# Tubulin-specific chaperone A and a nanobody: questions at one interface

How does a binder grip a surface that is greasy and charged at once? The target is tubulin-specific chaperone A from Heterotrichida. The site lies mostly on helices, where lysine, arginine and glutamate crowd around a few oily side chains, and two neighbouring phenylalanines sit at the chain's end. A binder must cover the oil without stranding charges.

The binder is a nanobody, a single antibody domain that makes contact largely through three loops, CDR1 to CDR3. Numbering runs straight along each chain shown. Structures and outcomes alike are computed, not measured: each effect is called from a structure prediction model's own score for the interface. Each candidate alters the parent sequence, the best design so far; one predicted to be better becomes the new parent, and otherwise the parent stays.

Target sequence: MDIIYKMEADNKRQLKIKSGVVKRITREHDSYQKEIQKDKDRIEKLRDNNGGEHAIRKQEEVLQETIQMIPNTKKRLQDALEDLCNFMKENDTDQEMISSEEWAESNRIVEQAREVFF

Starting nanobody, the first parent sequence: QVQLVESGGGLVQAGGSLRLSCAASGFTISTGNSWWYRQAPGKEREWVAAIFKIGGMTWYADSVKGRFTISRDNAKNTVYLQMNSLKPEDTAVYYCNVRDYSDPNEVYEYWGQGTQVTVSA

Structure prediction before any mutation:
């Protein structure tokens, strides 16, 4: 079996794995952000309808628990992006890699993930 | 003491160039992502350029692509914005921002005081 051929197949598989990690964490972050917005809307509704102070305080605690997940998620995403982008830079002169569909998808995933930090 | 200090702003004619600097003290910029923002009178603050912790990952707002370049010198703990082909609409206060995500429990965010850039017709 040709070593060069085996190395190319391994690199495409690694690219898929690394970009998959980035994509999943991006989706996780988006889910937390949606949950945070829903919790804020619920608190506003309770205040507008003269909800009890105890009920509002309980809902605020739920909101804070979700907000606390954001720093961890952003750290994990930054680390995964670093791993993916370093791997892509190591392979950015390999014509088989840079012309692949896996490479194009990885670039799209990087662009989507960067929005988390803006 | 922790701070970011912008410098290099000023008055320049349209078509001219300026180089902004953002020097950090009391923390290390290489572990975080850095942004330049700007705010024109009566407008919302907008991001202009970003350089991520991962060297070579840079992004630009469409309005400045091809004209502005963000860079970082980790040894000097400083972020730069090279602004070329300046236009009157680039007139704003420019702010440096650093966000550090390396701690899983807290995001650290630092802002500078801003430096005025004025581009005359």
């Amino acid at each position: 079996m040709d070593i060069i051929y085996k190395m190319e197949a391994d690199n495409k598989r690694q690219l898929k794995i690394k970009s998959g990690v980035v994509k999943r964490i991006t989706r996780e972050h988006d889910s937390y952000q949606k949950e945070i917005q829903k919790d804020k809307d619920r608190i506003e509704k309770l205040r507008d309808n003269n909800g009890g102070e105890h009920a509002i305080r309980k809902q605020e605690e739920v909101l804070q628990e979700t907000i606390q997940m954001i720093p961890n998620t952003k750290k994990r995403l930054q680390d995964a992006l670093e791993d993916l982008c370093n791997f892509m830079k190591e392979n950015d002169t390999d014509q088989e890699m840079i012309s692949s569909e896996e490479w194009a998808e990885s670039n799209r995933i990087v662009e989507q993930a960067r929005e988390v930090f803006f | 003491q922790v701070q970011l200090v912008e410098s290099g702003g000023g008055l320049v004619q349209a078509g001219g160039s300026l180089r902004l600097s953002c020097a950090a003290s009391g923390f290390t910029i290489s572990t975080g992502n850095s942004w330049w923002y700007r705010q024109a009178p009566g407008k919302e603050r907008e991001w202009v350029a970003a350089i991520f912790k991962i060297g070579g990952m840079t992004w630009y707002a469409d309005s400045v692509k091809g004209r502005f370049t963000i860079s970082r010198d980790n040894a000097k703990n400083t972020v730069y914005l090279q602004m070329n082909s300046l236009k009157p609409e680039d007139t704003a206060v420019y702010y440096c921002n650093v966000r550090d995500y390396s701690d899983p429990n807290e995001v650290y965010e630092y802002w500078g005081q801003g430096t005025q850039v004025t581009v005359s017709a």

1. What is the expected binding outcome of Trp59→Glu + Tyr101→Phe? In the parent, Trp59 (CDR2) lies against the target's Arg114 and Phe118, and Tyr101 (CDR3) against Lys74 and Phe117. Prediction: greatly diminished binding. The model finds no dependable pose, so there are no new contacts to read. A charged Glu probably sits poorly beside oily Phe118, though the pair cannot be separated.

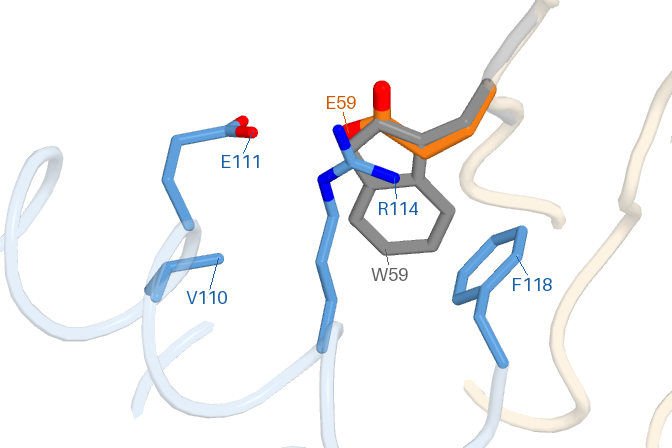
Trp59→Glu laid onto the earlier pose, near target residues Arg114 and Phe118; the old side chain is gray, the new one orange and the target blue. Only one of the repeated predictions is pictured each time, with dashes for its possible hydrogen bonds; only those that persist from model to model count as bonds in the text.

2. Could you be kind and say whether after Tyr101→Arg the binder attaches to the target better than before? Tyr101 rests against the target's Lys74 and Phe117. Prediction: no, it attaches far less well, again without a trustworthy pose. This mutation stands alone, so the loss is its own. Arg gives up the aromatic ring and brings a positive charge towards Lys74, a likely source of trouble.

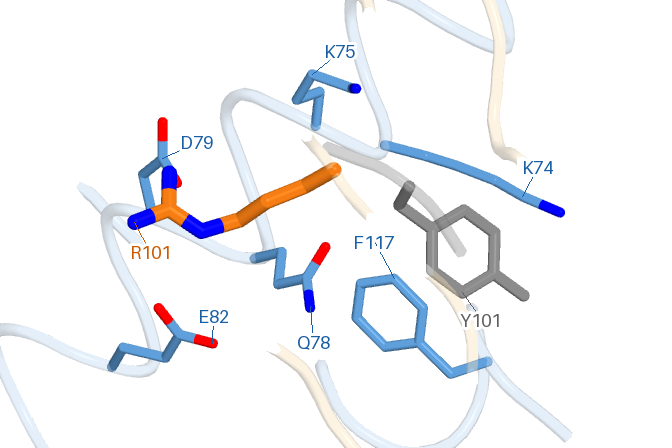
Tyr101→Arg, with target residues Lys74 and Phe117 among those drawn.

3. What happens to affinity for the target when Ile54→Arg + Arg99→Gly is introduced into the binder? Ile54 (CDR2) covers the target's Leu81 and Glu82; the side chain of Arg99 (CDR3) hydrogen-bonds to the backbone of Phe117. Prediction: affinity falls steeply, and the pose cannot be trusted. Gly has no side chain with which to keep that hydrogen bond, a plausible part of the loss, but Ile54→Arg may matter as much.

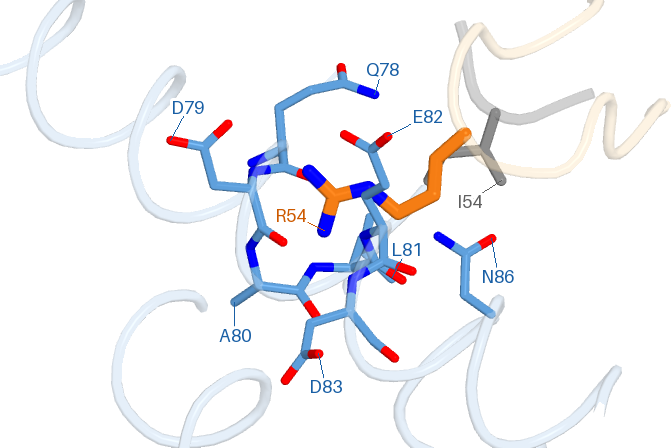
Ile54→Arg laid onto the earlier pose, near target residues Leu81 and Glu82.

4. What is the expected binding outcome of Asn33→Tyr + Phe52→Val + Arg99→Lys + Tyr101→Phe? Asn33 (CDR1) hydrogen-bonds to the target's Gln78, and Phe52 (CDR2) lies on Phe117 and Phe118. Arg99 holds the backbone of Phe117, while Tyr101 meets Lys74 and Phe117. Prediction: much diminished binding, with no reliable placement. Val offers less surface than Phe to the two target phenylalanines, which may contribute; four mutations together leave the blame open.

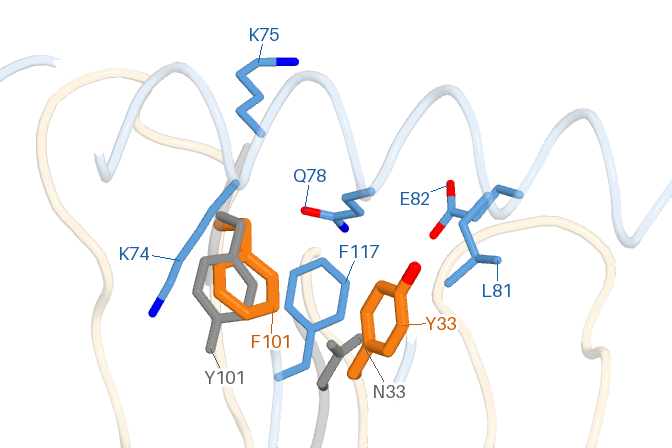
Tyr101→Phe and Asn33→Tyr, with target residues Lys74, Gln78 and Phe117 among those drawn.

5. Could you be kind and say whether after Phe52→Lys + Ser102→Asp the binder attaches to the target better than before? Phe52 covers the target's Phe117 and Phe118; Ser102 (CDR3) only grazes Lys75. Prediction: no, it attaches far less well, and the model commits to no pose. A charged Lys is a poor replacement for an aromatic ring facing two others, which probably hurts, though the share due to Asp102 is unknown.

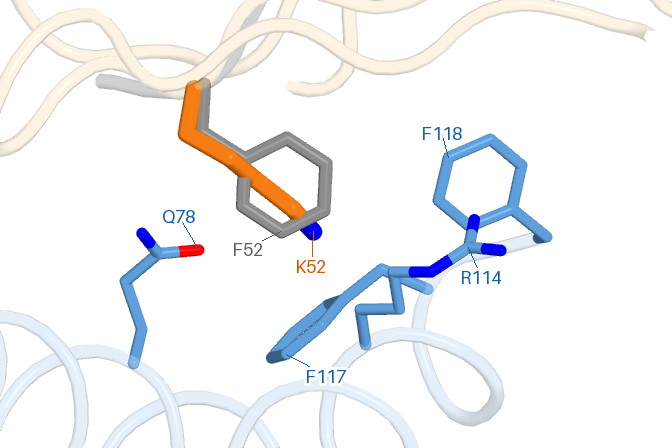
Phe52→Lys laid onto the earlier pose, near target residues Phe117 and Phe118.

6. What happens to affinity for the target when Ser102→Arg is introduced into the binder? Ser102 makes only a light contact with the target's Lys75. Prediction: affinity falls sharply, and confidence in the pose goes with it. Only one residue changes, so even this lightly used position matters. Arg is much bulkier and places a second positive charge near Lys75, so repulsion is a reasonable guess.

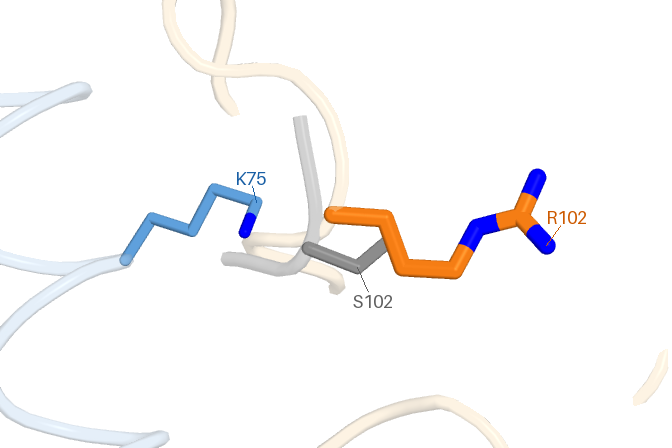
Ser102→Arg beside target residue Lys75.

7. What is the expected binding outcome of Thr31→Ser + Arg99→Lys + Tyr101→Phe + Glu106→Lys? Thr31 (CDR1) has no lasting contact, and Glu106 (CDR3) just brushes the target's Pro71. Arg99 holds the backbone of Phe117, and Tyr101 lies on Lys74 and Phe117. Prediction: improved binding, and this candidate becomes the parent sequence. Lys99 keeps the hydrogen bond, Phe101 adds Gln78 to its contacts, and positions 31 and 106 behave as before. Ala50, Phe52 and Trp59 all lose contact with Phe118, so the contact list does not plainly explain the gain, nor show which mutation earns it.

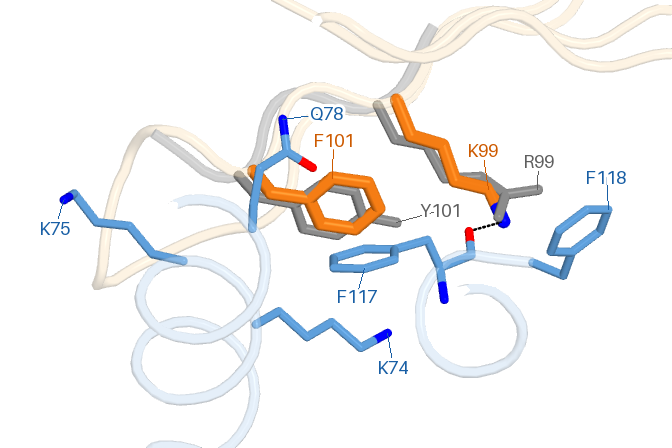
Tyr101→Phe and Arg99→Lys, with target residues Lys74, Gln78 and Phe117 among those drawn.

8. Could you be kind and say whether after Pro104→Gly the binder attaches to the target better than before? Pro104 (CDR3) shares a backbone-to-backbone hydrogen bond with the target's Asn72, and its ring touches Asn72 and Lys75. Prediction: no, about as before, so Pro104 stays. Gly104 loses the side-chain contacts but keeps the backbone bond, which probably matters more here.

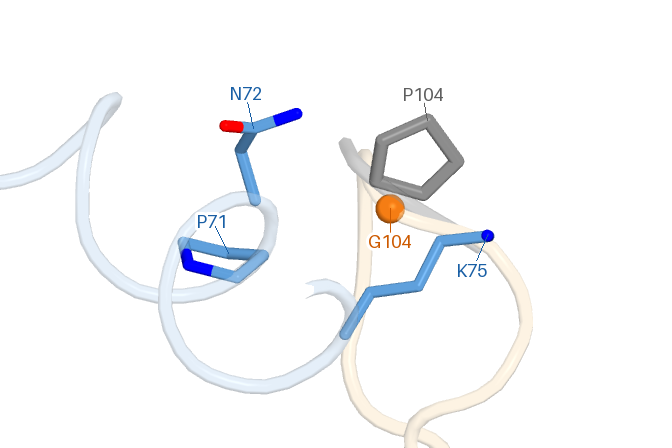
Pro104→Gly near target residues Pro71, Asn72 and Lys75.

9. What happens to affinity for the target when Gly55→Tyr + Gly56→Tyr + Trp59→Asn + Phe101→Ile is introduced into the binder? The backbone of Gly55 (CDR2) hydrogen-bonds to the target's Lys89, and Gly56 skims the same residue. Trp59 hydrogen-bonds to Glu111 and lies on Arg114; Phe101 meets Lys74, Gln78 and Phe117. Prediction: affinity falls heavily, and the binder shifts to a different pose. Tyr55 and Tyr56 find no lasting partner, Asn59 now meets Met69 and Asn72, and Ile101 meets Val62. Losing two aromatic side chains may loosen the original grip, but four mutations hide the cause.

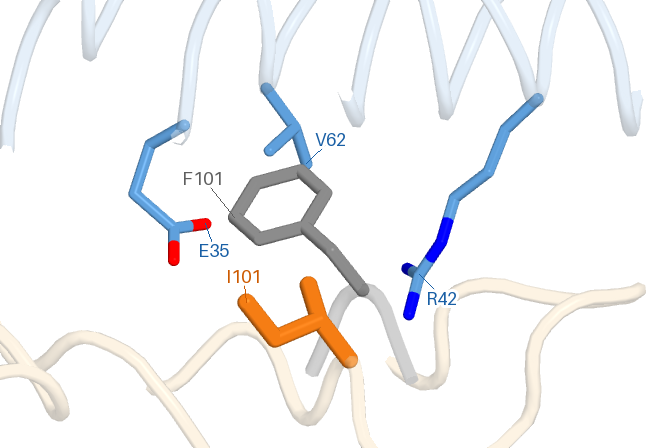
Phe101→Ile in the new pose with the old binder laid onto it, near target residues Glu35, Arg42 and Val62.

10. What is the expected binding outcome of Asn33→Tyr + Lys106→Arg? Asn33 hydrogen-bonds to the target's Gln78; Lys106 brushes Pro71. Prediction: strongly diminished binding. Tyr33 does touch Gln78, Glu82 and Phe117, but the hydrogen bond is gone. Phe52 trades Arg114 and Phe117 for Cys85, and Trp59 loses its hydrogen bond to Glu111. The bulkier Tyr perhaps disturbs its neighbours; Arg106 keeps the same light contact.

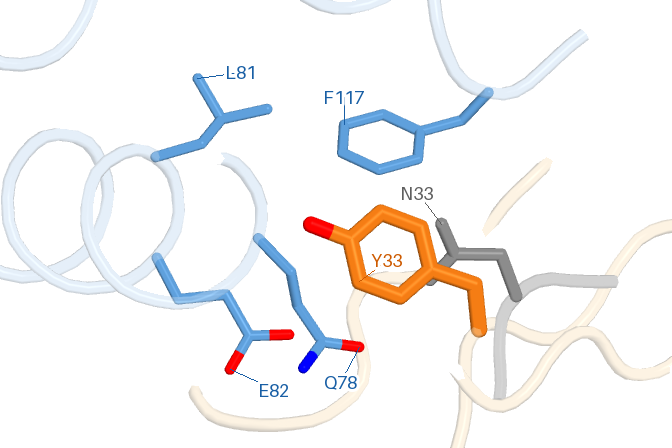
Asn33→Tyr, with target residues Gln78, Glu82 and Phe117 among those drawn.

11. Could you be kind and say whether after Ile54→His + Met57→Trp + Ser102→Gln + Val107→Phe the binder attaches to the target better than before? Ile54 lies on the target's Glu82, Met57 (CDR2) on Leu81 and Cys85, and Val107 (CDR3) on Pro71, while Ser102 grazes Lys75. Prediction: no, it attaches far less well, with no pose worth reading. All four new side chains are larger or more polar than the old, so a poorer fit is likely, but no single culprit emerges.

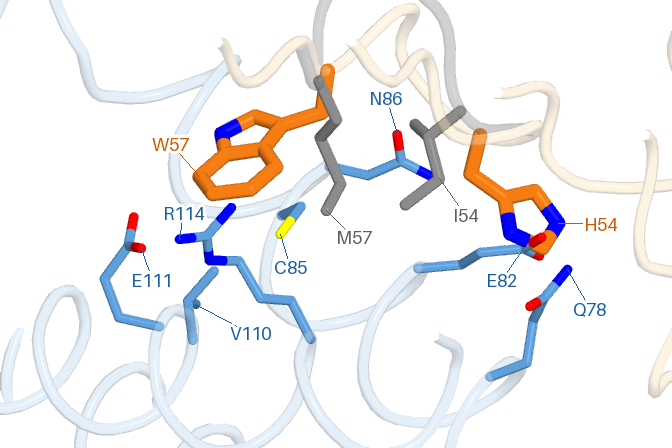
Met57→Trp and Ile54→His laid onto the earlier pose, with target residues Glu82 and Cys85 among those drawn.

12. What happens to affinity for the target when Lys53→Pro + Ser102→Thr is introduced into the binder? Lys53 (CDR2) lightly touches the target's Gln78 and Glu82, and Ser102 lightly touches Lys75. Prediction: affinity falls severely. Both new residues keep these light contacts, yet Phe52 loses Arg114, Trp59 its hydrogen bond to Glu111, and Pro104 its side-chain contact with Asn72. Pro53 also removes a positive charge near Glu82, a possible cause that this pair cannot prove.

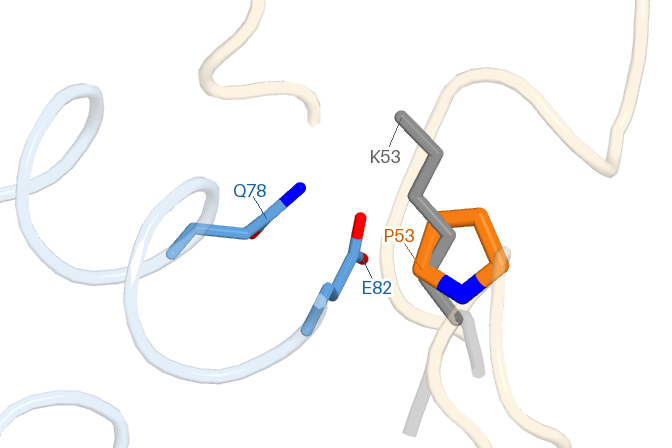
Lys53→Pro near target residues Gln78 and Glu82.

13. What is the expected binding outcome of Lys99→Arg? Lys99 hydrogen-bonds to the backbone of the target's Phe117. Prediction: diminished binding, a plain loss rather than a collapse. Arg99 keeps the hydrogen bond, and Ala50 even gains contact with Phe118. The charge is also unchanged, so the contacts do not explain the result.

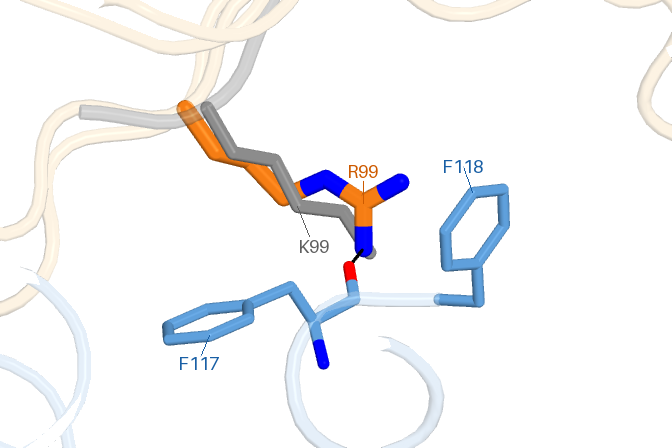
Lys99→Arg near target residues Phe117 and Phe118.

14. Could you be kind and say whether after Gly32→Ala + Ile54→Val the binder attaches to the target better than before? Gly32 (CDR1) has no lasting contact; Ile54 lies on the target's Glu82. Prediction: yes, it attaches better, and the pair enters the parent sequence. Val54 now reaches Leu81, Glu82 and Cys85, while Phe101 loses Gln78 and Pro104 loses its side-chain contact with Asn72. A small, oily side chain plausibly suits Leu81, though Ala32 may share the credit.

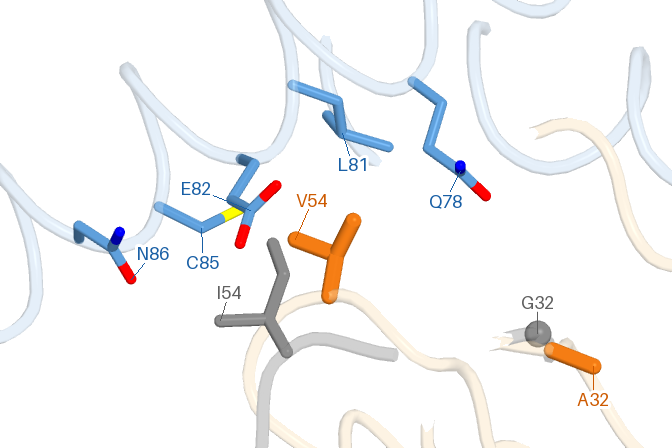
Ile54→Val and Gly32→Ala, with target residues Leu81, Glu82 and Cys85 among those drawn.

15. What happens to affinity for the target when Asn33→Asp + Trp35→His + Ala50→His + Phe52→Ile is introduced into the binder? Trp35 (CDR1) covers the target's Phe117 and Phe118, and Phe52 covers both plus Arg114. Asn33 lightly touches Gln78 and Phe117, and Ala50 (CDR2) lightly touches Phe118. Prediction: affinity falls a long way. Asp33 hydrogen-bonds to Gln78, and His35 to the backbone of Phe117 while still touching Phe118; His50 makes only light contacts with both phenylalanines. Ile52 merely grazes Cys85. Less aromatic cover over the phenylalanines probably costs more than the new hydrogen bonds return.

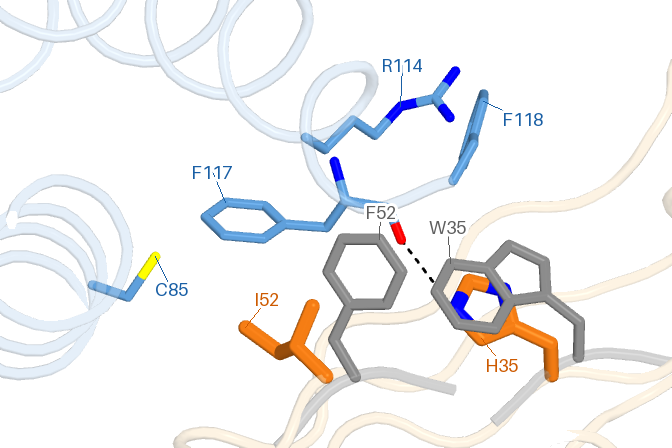
Phe52→Ile and Trp35→His near target residues Cys85, Arg114, Phe117 and Phe118.

16. What is the expected binding outcome of Lys99→Leu + Ser102→Gln? Lys99 now hydrogen-bonds to the backbone of the target's Phe118, and Ser102 grazes Lys75 and Gln78. Prediction: severely diminished binding, with the pose left unresolved. Leu's side chain cannot form a hydrogen bond, which may explain part of the loss; Gln102 could add to it.

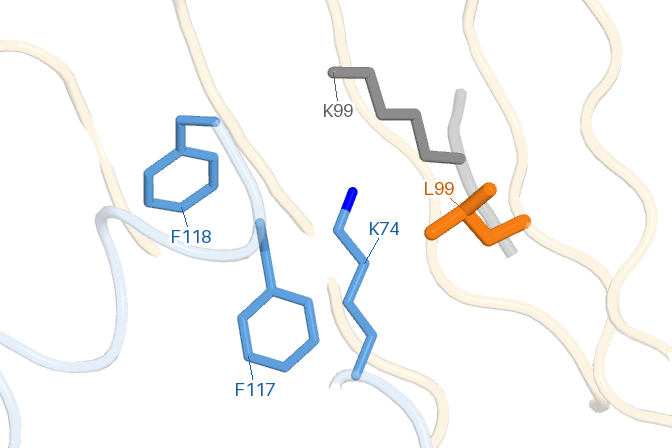
Lys99→Leu near target residues Lys74, Phe117 and Phe118.

17. Could you be kind and say whether after Trp59→Gln the binder attaches to the target better than before? Trp59 lies against the target's Arg114. Prediction: yes, it attaches better, and Gln59 joins the parent sequence. It hydrogen-bonds to Glu115 and touches Phe118. Elsewhere Asn33 regains its hydrogen bond to Gln78 and Met57 reaches Arg114, while Phe52 loses Phe117. A neutral, polar side chain seems well suited to a spot shared by a charge and an oily ring, and here the mutation stands alone.

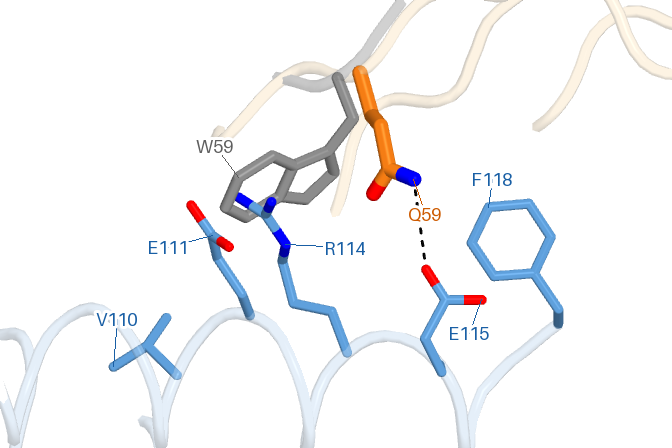
Trp59→Gln, with target residues Arg114, Glu115 and Phe118 among those drawn.

18. What happens to affinity for the target when Asn33→Arg + Phe52→Tyr + Gln59→Val + Phe101→Trp is introduced into the binder? Asn33 hydrogen-bonds to the target's Gln78, and Gln59 to Glu115 while touching Phe118. Phe52 lies on Arg114 and Phe118, and Phe101 on Lys74 and Phe117. Prediction: affinity falls drastically, and no credible pose remains. Val59 cannot replace the hydrogen bond to Glu115, one likely cost among four inseparable changes.

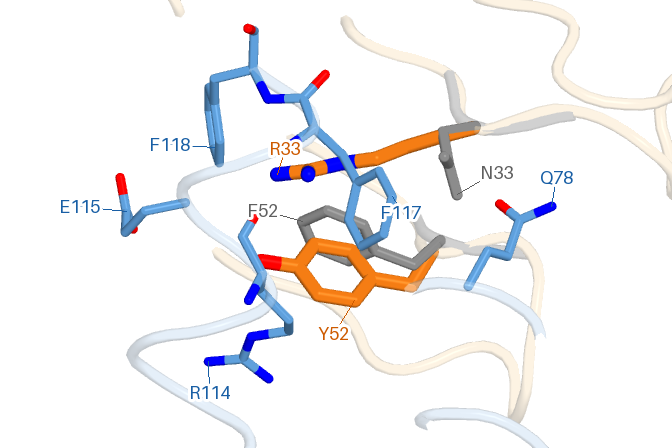
Phe52→Tyr and Asn33→Arg laid onto the earlier pose, with target residues Gln78, Arg114 and Phe118 among those drawn.

The best design overall is therefore the parent sequence carrying Gln59. It is predicted to be far better than the start, with a confident modelled interface.

Final nanobody sequence: QVQLVESGGGLVQAGGSLRLSCAASGFTISSANSWWYRQAPGKEREWVAAIFKVGGMTQYADSVKGRFTISRDNAKNTVYLQMNSLKPEDTAVYYCNVKDFSDPNKVYEYWGQGTQVTVSA

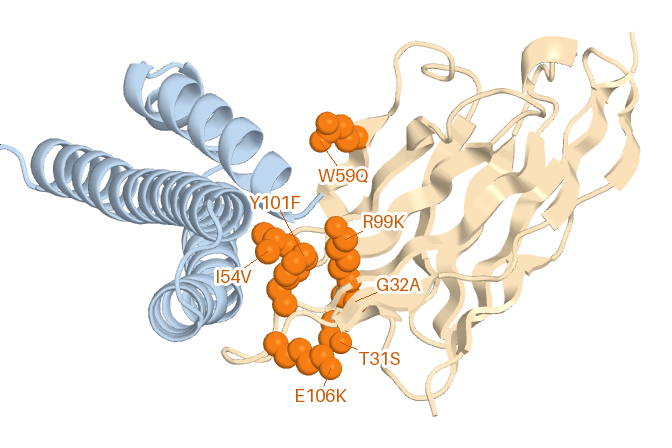
The whole final complex, target pale blue and binder pale orange, with side chains that differ from the start as orange spheres.

What does this target want from a binder? The predictions favor aromatic cover over Phe117 and Phe118, from Trp35, Trp47 and Phe52. Every replacement tried at 35 or 52 came with a large predicted loss, though always in company; Trp47 was never varied. Position 101 favors an aromatic ring: Arg alone fails badly, while Phe belongs to a successful combination.

Around that core, polarity should be placed with care. Gln59 is the clearest single gain, meeting both Glu115 and Phe118. Lys99 holds the target's backbone and is favored over Arg in a direct comparison. Asn33, which bonds to Gln78, and Lys53, which forms a salt bridge with Glu82, look worth keeping, but their replacements were never tested alone. Position 54 seems to prefer a small, oily residue such as Val, beside Met57 over Cys85 and Val107 on Pro71. At 104 the backbone bond appears to matter more than the side chain.

What should be avoided? Above all, Arg at 101 or 102, each harmful by itself. Ser102 is best left small, since every larger replacement accompanied a large predicted loss. Charge facing the phenylalanines, and bulk added at several positions at once, also look unwise.